The target is the glutaredoxin-like protein NrdH from Microbacterium.

Target sequence: MSLPSHLTAPPSGDITVWTKPSCVQCTAVKRRLTEAGVPFTERDLTAEEHESDLEYFRKLGYRSAPITAHGAVAVPGFVPAEIDRIIAAWRAEKDAEVGA

Starting design: SSAEEMKKKIDKKVEDFVEKLADFLEKYADEDGSEKSYRKVMKIIIRQMFPFFEKLMKEVADDEELKEYVRKKFRNMFFDF

A model of the two together, with the target as the first chain:
Amino acid sequence: MSLPSHLTAPPSGDITVWTKPSCVQCTAVKRRLTEAGVPFTERDLTAEEHESDLEYFRKLGYRSAPITAHGAVAVPGFVPAEIDRIIAAWRAEKDAEVGA
Amino acid sequence: SSAEEMKKKIDKKVEDFVEKLADFLEKYADEDGSEKSYRKVMKIIIRQMFPFFEKLMKEVADDEELKEYVRKKFRNMFFDF
């Protein structure tokens, strides 16, 4: 799934996790990214400044946090294989930047 | 205040509980990753949530403000879009 260009976007090339308070799956995603040494931005979907993000995801049919995104790829929930694919893509981008 | 101190205690208990449930989720999800598997894990997690919050509610039974605080924590864990 691709994120539309009008969404308030994460920093380019970085991973964003949209979360909510007291969220078991959110905790699991953040742990996996942290343990992999991969930086990410956290956006709280219950915060007023992220209300447009919440409305956007509702329109796309998302029902709950977390939502993990890198570039145009977004993964709802805690799905280890999909989170690992995002980690690998991020690392490949960083390796390409260094190897130039 | 003593209400603020009790809210901090509640927050820590809820956070510790969420961390334990995350441990469980990580183990189970690594087996399969399917939507059906996630639903089974979430059912188990929800069944664990009720006795946990029942115990918290008992601890604050005499304080209406703290009772509402605990109810809010419970609702937030069920938050859907």
């Amino acid at each position: 799934m691709s994120l539309p260009s009008h969404l308030t976007a994460p920093p380019s090339g970085d991973i964003t996790v949209w979360t909510k308070p007291s969220c078991v799956q959110c905790t699991a995603v953040k742990r996996r990214l942290t343990e992999a040494g991969v930086p990410f931005t956290e956006r709280d979907l219950t915060a007023e400044e992220h209300e447009s993000d919440l409305e956007y995801f509702r329109k796309l049919g998302y029902r709950s946090a977390p939502i993990t995104a890198h570039g145009a790829v977004a993964v709802p929930g805690f799905v280890p294989a999909e989170i690992d694919r995002i980690i690998a893509a991020w690392r490949a981008e960083k390796d390409a930047e260094v190897g130039a | 205040s003593s209400a603020e101190e009790m809210k901090k205690k509640i927050d820590k208990k809820v956070e510790d509980f969420v961390e334990k449930l995350a441990d469980f989720l990580e183990k189970y999800a690594d087996e399969d990753g399917s939507e059906k598997s996630y639903r089974k894990v979430m059912k188990i997690i929800i069944r664990q949530m009720f006795p946990f919050f029942e115990k918290l509610m008992k601890e604050v039974a005499d304080d209406e403000e703290l009772k509402e605080y605990v109810r809010k924590k419970f609702r937030n864990m069920f938050f859907d879009f």

Every structure and every outcome described here was computed by a model; nothing was measured at the bench.

## Round 1: K9, L21 and D30

The first round combined K9->R/L21->E/D30->N, all on the binder's first helix. K9 had no steady contact with the target, L21 rested against the target's V24, and D30 formed a salt bridge with the target's R32. Together, the edits were expected to leave affinity about the same, so the starting design remained the best design so far. E21 still touched V24, while N30 lost the salt bridge and only grazed the target's P80. Giving up that charge pair apparently cost little, perhaps because the rest of the interface held.

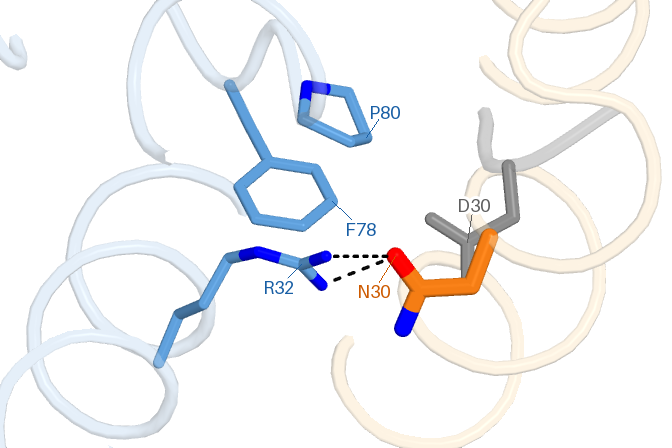
D30->N on the binder (old side chain gray, new one orange), with the target's R32, F78 and P80 in blue. The close-ups each come from a single predicted structure, whose polar contacts are dashed; the text counts only contacts that most of the models share.

## Round 2: D63

D63 sits in a binder loop and had no steady contact with the target. The edit was D63->S. Predicted affinity hardly moved, and the starting design stayed in place. S63 made no steady contact either, which fits a position away from the interface.

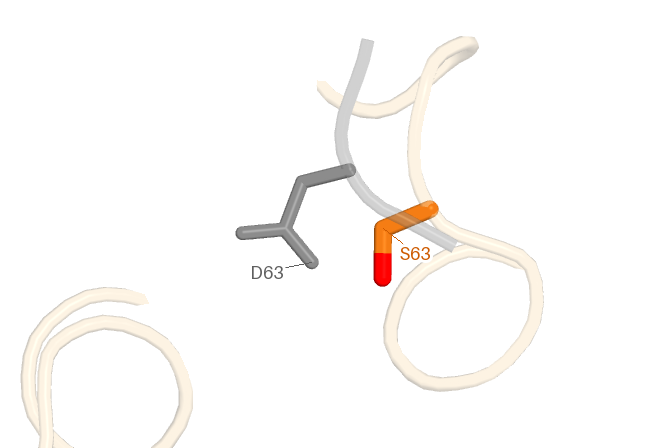
D63->S on the binder, with no target residue close enough to be drawn.

## Round 3: D30

Here D30->Q was tried alone, again replacing the salt bridge with the target's R32. It was expected to make little difference to affinity, and the best design so far did not change. Q30 made only slight contact with R32. An uncharged side chain cannot form a salt bridge, so this one seems dispensable.

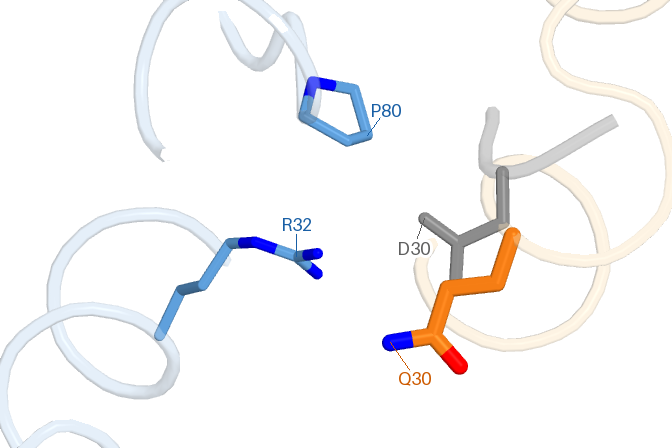
D30->Q on the binder, with the target's R32 and P80.

## Round 4: F78

The binder's F78, on its third helix, only brushed the target's K20. The edit was F78->L. It was expected to enhance affinity, and the design with L78 became the best design so far. L78 itself had no steady contact with the target, though the neighboring D80 now touched the target's S64. The contacts do not really explain the gain.

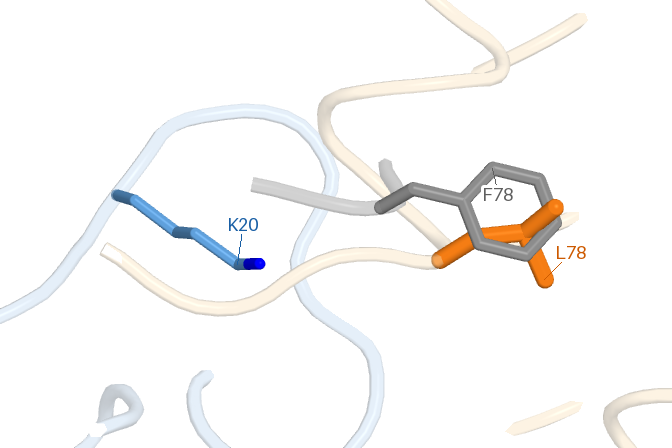
F78->L on the binder, with the target's K20.

## Round 5: E19, L21 and N76

This round combined E19->Q/L21->I/N76->S. On the first helix, E19 held the target's R31 through a backbone hydrogen bond and a salt bridge, and L21 lay against V24. On the third helix, N76 made a backbone hydrogen bond to K20 and a side-chain hydrogen bond to the backbone of P21. The set was expected to reduce affinity sharply, and it was dropped. Q19 kept hydrogen bonds to R31 but not the salt bridge, I21 still met V24, and S76 only skimmed K20 and P21. S is shorter than N, which may have weakened that last contact, but the three effects cannot be separated.

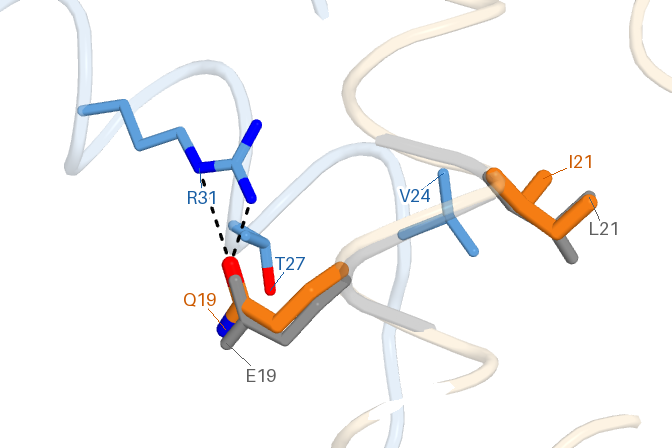
E19->Q and L21->I on the binder, with the target's V24, T27 and R31.

## Round 6: L21

L21->T was then tested alone, at the first-helix position facing the target's V24. It was expected to reduce affinity, so L21 stayed. T21 still touched V24, but two second-helix contacts with the target's Q25 vanished: a hydrogen bond from Y38 and packing by M42. The binder's F81 gained contact with the target's F57. T is smaller than L, so it probably covered V24 less well.

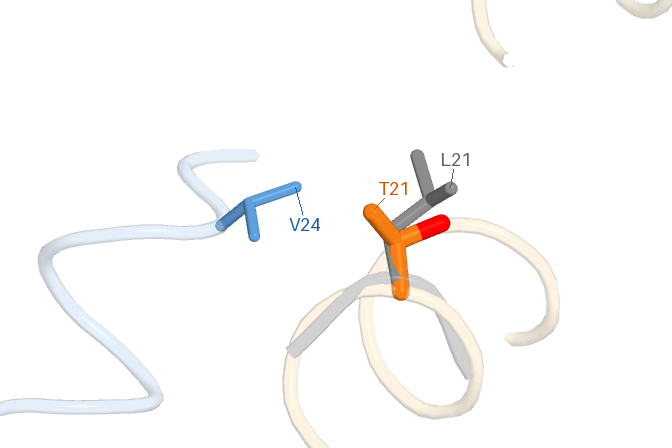
L21->T on the binder, with the target's V24.

## Round 7: D23, Y38 and D80

The edits were D23->E/Y38->M/D80->P. D23, on the first helix, had a salt bridge with the target's R31; Y38, on the second, had a hydrogen bond to Q25; D80, in the C-terminal loop, touched R63 and S64. Affinity was expected to stay about level, and the best design so far was kept. E23 barely met R31, M38 moved onto the target's F78, and P80 retained only S64. E19 also lost its backbone hydrogen bond to R31, while A22 reached the target's A28. Gains in nonpolar contact may have offset the polar losses.

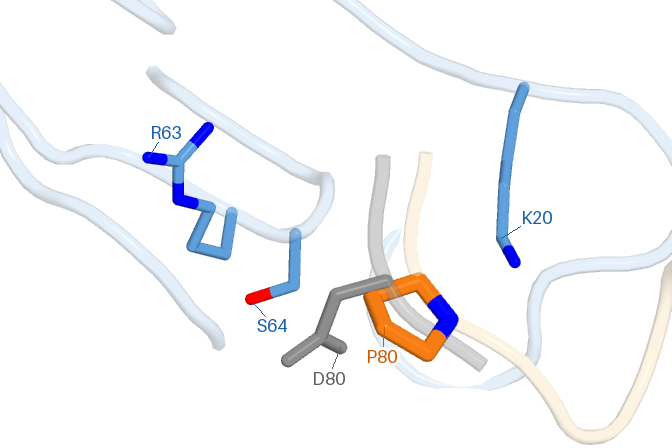
D80->P on the binder, with the target's K20, R63 and S64.

## Round 8: E19, D23 and Y38

Next came E19->T/D23->Q/Y38->F. E19 and D23 both had salt bridges with the target's R31, E19 adding a backbone hydrogen bond, and Y38 had its hydrogen bond to Q25. Little change in affinity was expected, and none of the three edits was carried forward. T19 only grazed T27, Q23 leaned on R31, and F38 lightly met the target's F78. The binder's E26 still offered R31 a negative charge, which may be why two others could go.

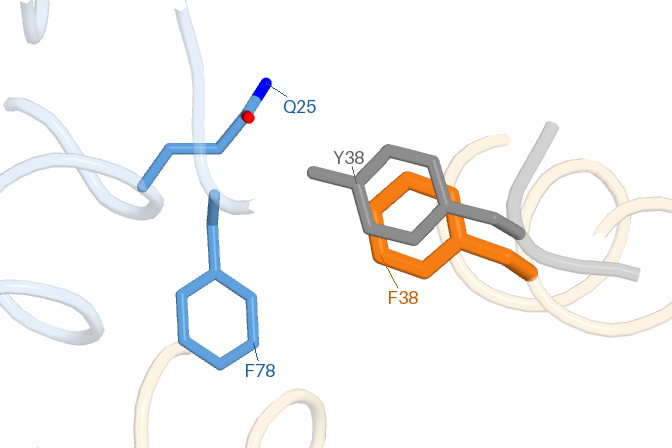
Y38->F on the binder, with the target's Q25 and F78.

## Round 9: D80

D80->P was now made alone, in the loop where D80 touched the target's R63 and S64. Affinity was expected to hold steady, and D80 remained in the best design so far. P80 kept S64 but lost R63. The negative charge beside R63 seems to have contributed little.

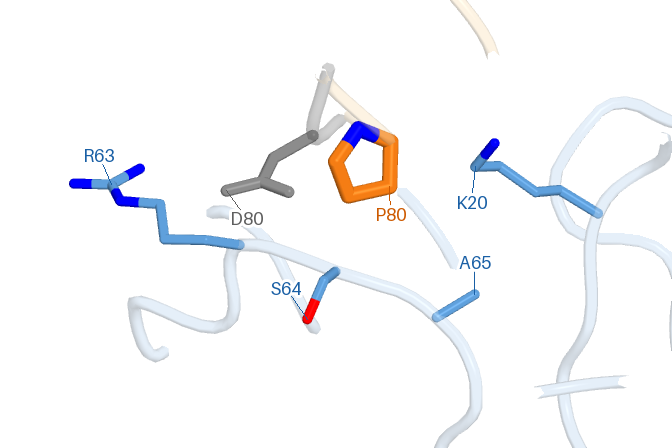
D80->P on the binder, with the target's K20, R63, S64 and A65.

## Round 10: L21

Another edit at the V24-facing position followed: L21->Q. It was expected to leave affinity much as it was, and L21 stayed. Q21 still lay against V24. Although polar, Q is longer than T, and its length may have preserved enough of the contact.

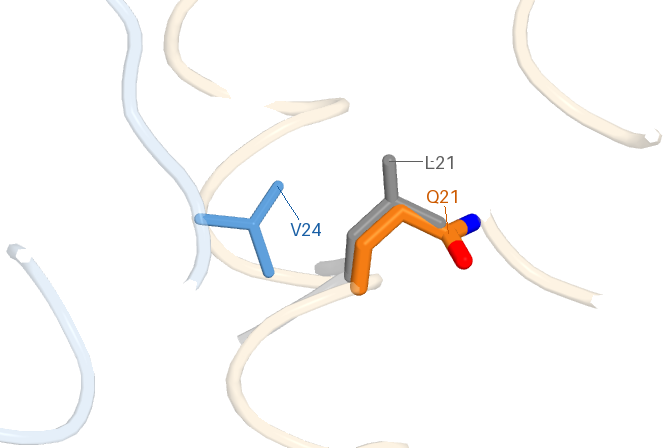
L21->Q on the binder, with the target's V24.

## Round 11: V14, E19 and F81

This round brought V14->I/E19->D/F81->Y. V14 only grazed the target's S22, and E19 had its two links to R31. F81, at the binder's C-terminus, lay against L45, L54, R58, Y62, R63 and S64 and shared a backbone hydrogen bond with R63. The predicted change in affinity was negligible, and the best design so far stood. I14 and D19 kept the old contacts. Y81 held L54 and the backbone hydrogen bond, added K20, and lost several neighbors. Keeping an aromatic ring may have softened that loss.

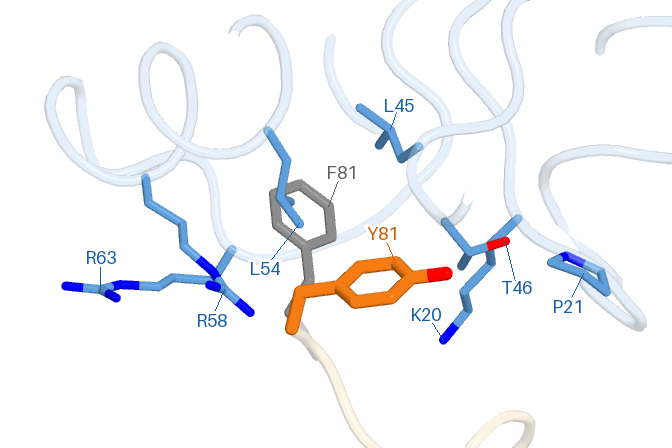
F81->Y on the binder, with the target's K20, P21, L45, T46, L54, R58 and R63.

## Round 12: E19, E26 and M49

The edits were E19->R/E26->R/M49->K. E19 and E26 both had salt bridges with the target's R31; E26 also touched A28 and sat near the like-charged E35. M49, on the second helix, scarcely reached V24. The set was expected to reduce affinity severely, and it was rejected. The model gave no trustworthy placement, so new contacts cannot be read. Two new positive charges near R31 would likely repel it, though no single edit can be blamed.

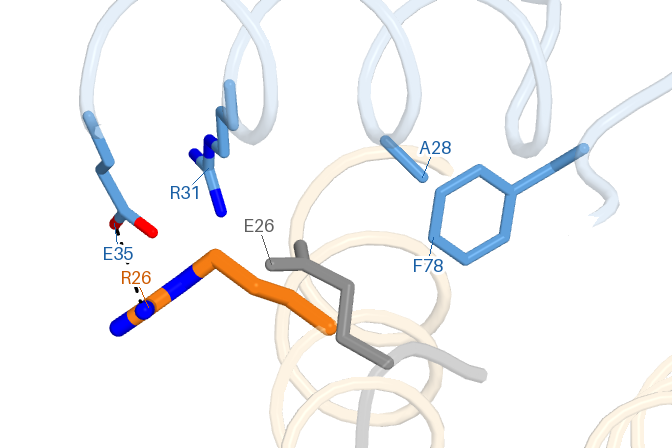
E26->R on the binder, with the target's A28, R31, E35 and F78.

## Round 13: A29, K55 and D80

A29->L/K55->E/D80->P came together. A29, on the first helix, touched the target's F78 and P80; K55, on the second, had no steady contact; D80 touched R63 and S64. The combination was expected to enhance affinity, and all three edits entered the best design so far. L29 kept the same two partners, E55 still touched nothing steadily, P80 held S64, and F81 gained the target's F57. L29's larger nonpolar side chain may have helped, but the round does not isolate it.

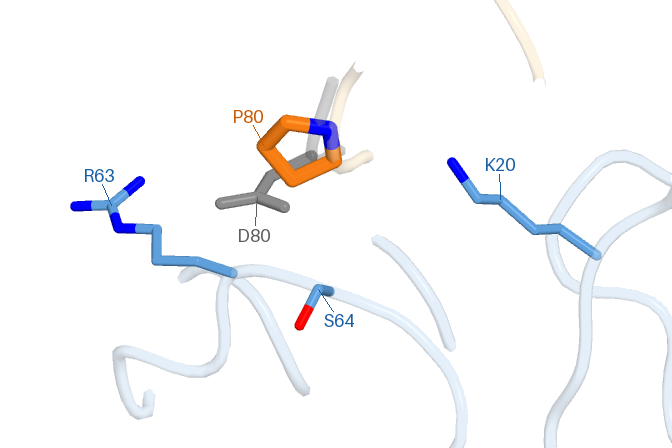
D80->P on the binder, with the target's K20, R63 and S64.

## Round 14: A3, E4 and F79

The edits were A3->V/E4->L/F79->S. A3 and E4, early in the first helix, had no steady contacts, while F79, in the C-terminal loop, made a backbone hydrogen bond to the target's K20. Together they were expected to reduce affinity, and they were not kept. S79 turned to C23 and A65, sharing a backbone hydrogen bond with A65. Farther away, E26 and D30 lost their salt bridges with R31 and R32, and M42 lost Q25. Those lost charge pairs may have contributed.

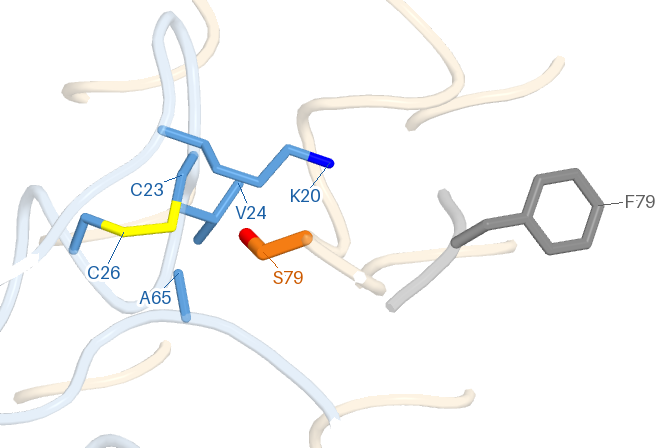
F79->S, with the old binder laid onto the new pose, and the target's K20, C23, V24, C26 and A65.

## Round 15: D23, M77 and F81

Now D23->N/M77->I/F81->W were combined. D23 only grazed the target's R31, and M77, on the third helix, touched S22. F81 met nine target residues, from L45 and L54 to A65 and I67, and shared the backbone hydrogen bond with R63. The trio was expected to reduce affinity, leaving the best design so far unchanged. N23 and I77 kept their partners, but W81 lost F57, I67 and the backbone hydrogen bond, and the binder's I45 lost V24. W is bulkier than F and may have fitted less well.

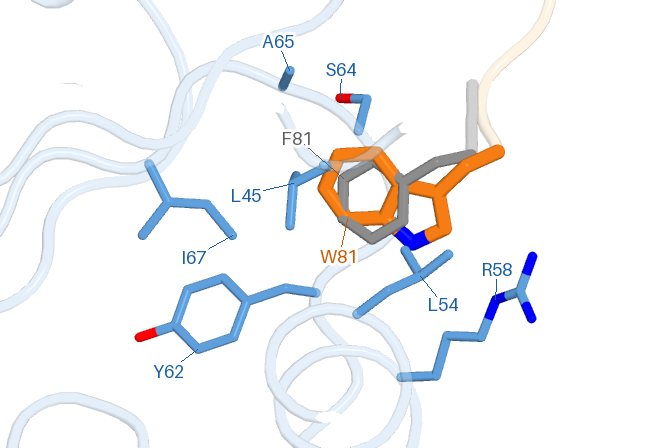
F81->W on the binder, with the target's L45, L54, R58, Y62, S64, A65 and I67.

## Round 16: V18, L25 and D30

All three edits, V18->T/L25->E/D30->E, fell on the first helix. V18 lay against the target's S22 and V24, L25 against V24, Q25 and F78, and D30 had its salt bridge with R32. They were expected to reduce affinity drastically, and were discarded. No reliable placement emerged, so contacts cannot be compared. A charge at L25's nonpolar site was probably unfavorable, but the round does not single it out.

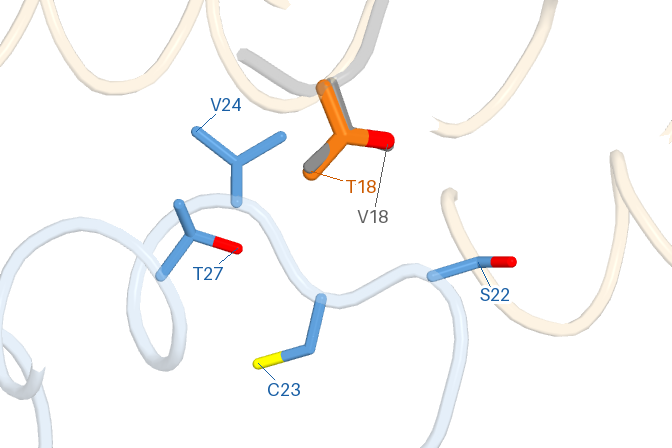
V18->T on the binder, with the target's S22, C23, V24 and T27.

## Round 17: E19, L21 and F81

The edits were E19->Y/L21->V/F81->L. E19 made a backbone hydrogen bond to the target's R31, L21 met V24, and F81 filled its broad site around L54 and Y62. A steep loss of affinity was expected, and the best design so far stood. Y19 touched T27 and R31, and V21 kept V24. L81 lost L45, F57 and I67, while D30's salt bridge with R32 also disappeared. L is smaller than F and lacks its ring, so it may have filled the site poorly.

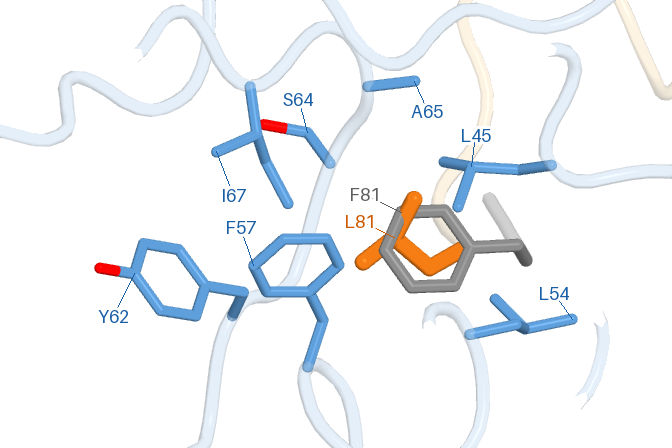
F81->L on the binder, with the target's L45, L54, F57, Y62, S64, A65 and I67.

## Round 18: D23

D23->E was made alone on the first helix, where D23 only grazed the target's R31. Affinity was expected to stay nearly the same, so D23 was retained. E23 met R31 more fully and A22 reached A28, but E19 lost its backbone hydrogen bond to R31. The longer acidic side chain may have gained about as much as was lost.

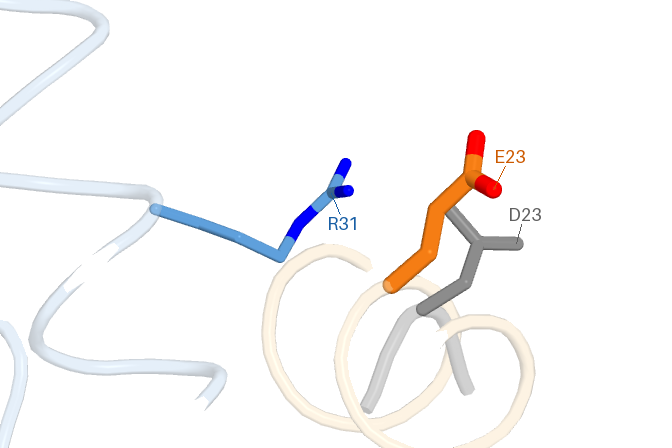
D23->E on the binder, with the target's R31.

## The final design

The overall best was the design from round 13, carrying F78->L/A29->L/K55->E/D80->P. It was expected to enhance affinity greatly over the starting design.

Final design: SSAEEMKKKIDKKVEDFVEKLADFLEKYLDEDGSEKSYRKVMKIIIRQMFPFFEELMKEVADDEELKEYVRKKFRNMLFPF

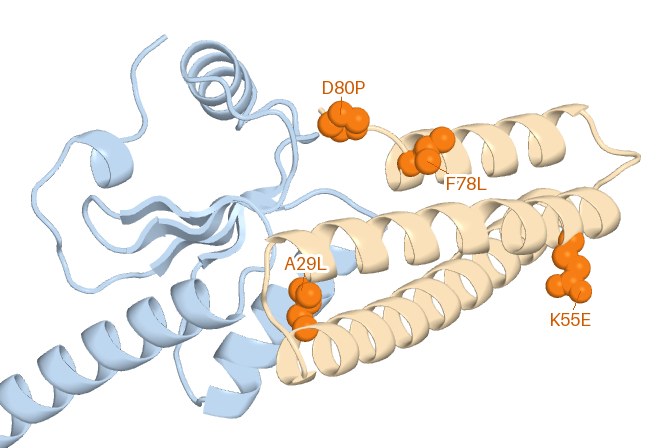
The whole final complex, with the target pale blue, the binder pale orange and the side chains that differ from the start as orange spheres.

## What this target wants from a binder

The predictions favor a nonpolar first-helix face, with V18, L21, L25 and L29 lying against the target's V24 and F78 region. At 21, L is the safest choice: Q was tolerated and T was not. A charge at 25 is best avoided, though that warning comes from a combined round, as does the support for L at 29.

The binder's F81 has the broadest contact, around the target's L54, Y62 and R63. F is favored there; Y was tolerated, while W and L appeared only in losing combinations.

Near the target's R31, acidic side chains suit the site, and adding positive charge looks risky. Not every acid is needed: changes at 19 and 23 were sometimes tolerated, as was losing the charge at 30. Keeping N76 and F79 near the target's K20 also seems prudent, though neither was tested alone. Finally, F78->L helped on its own without a clear contact to explain it, a reminder that contacts tell only part of the story.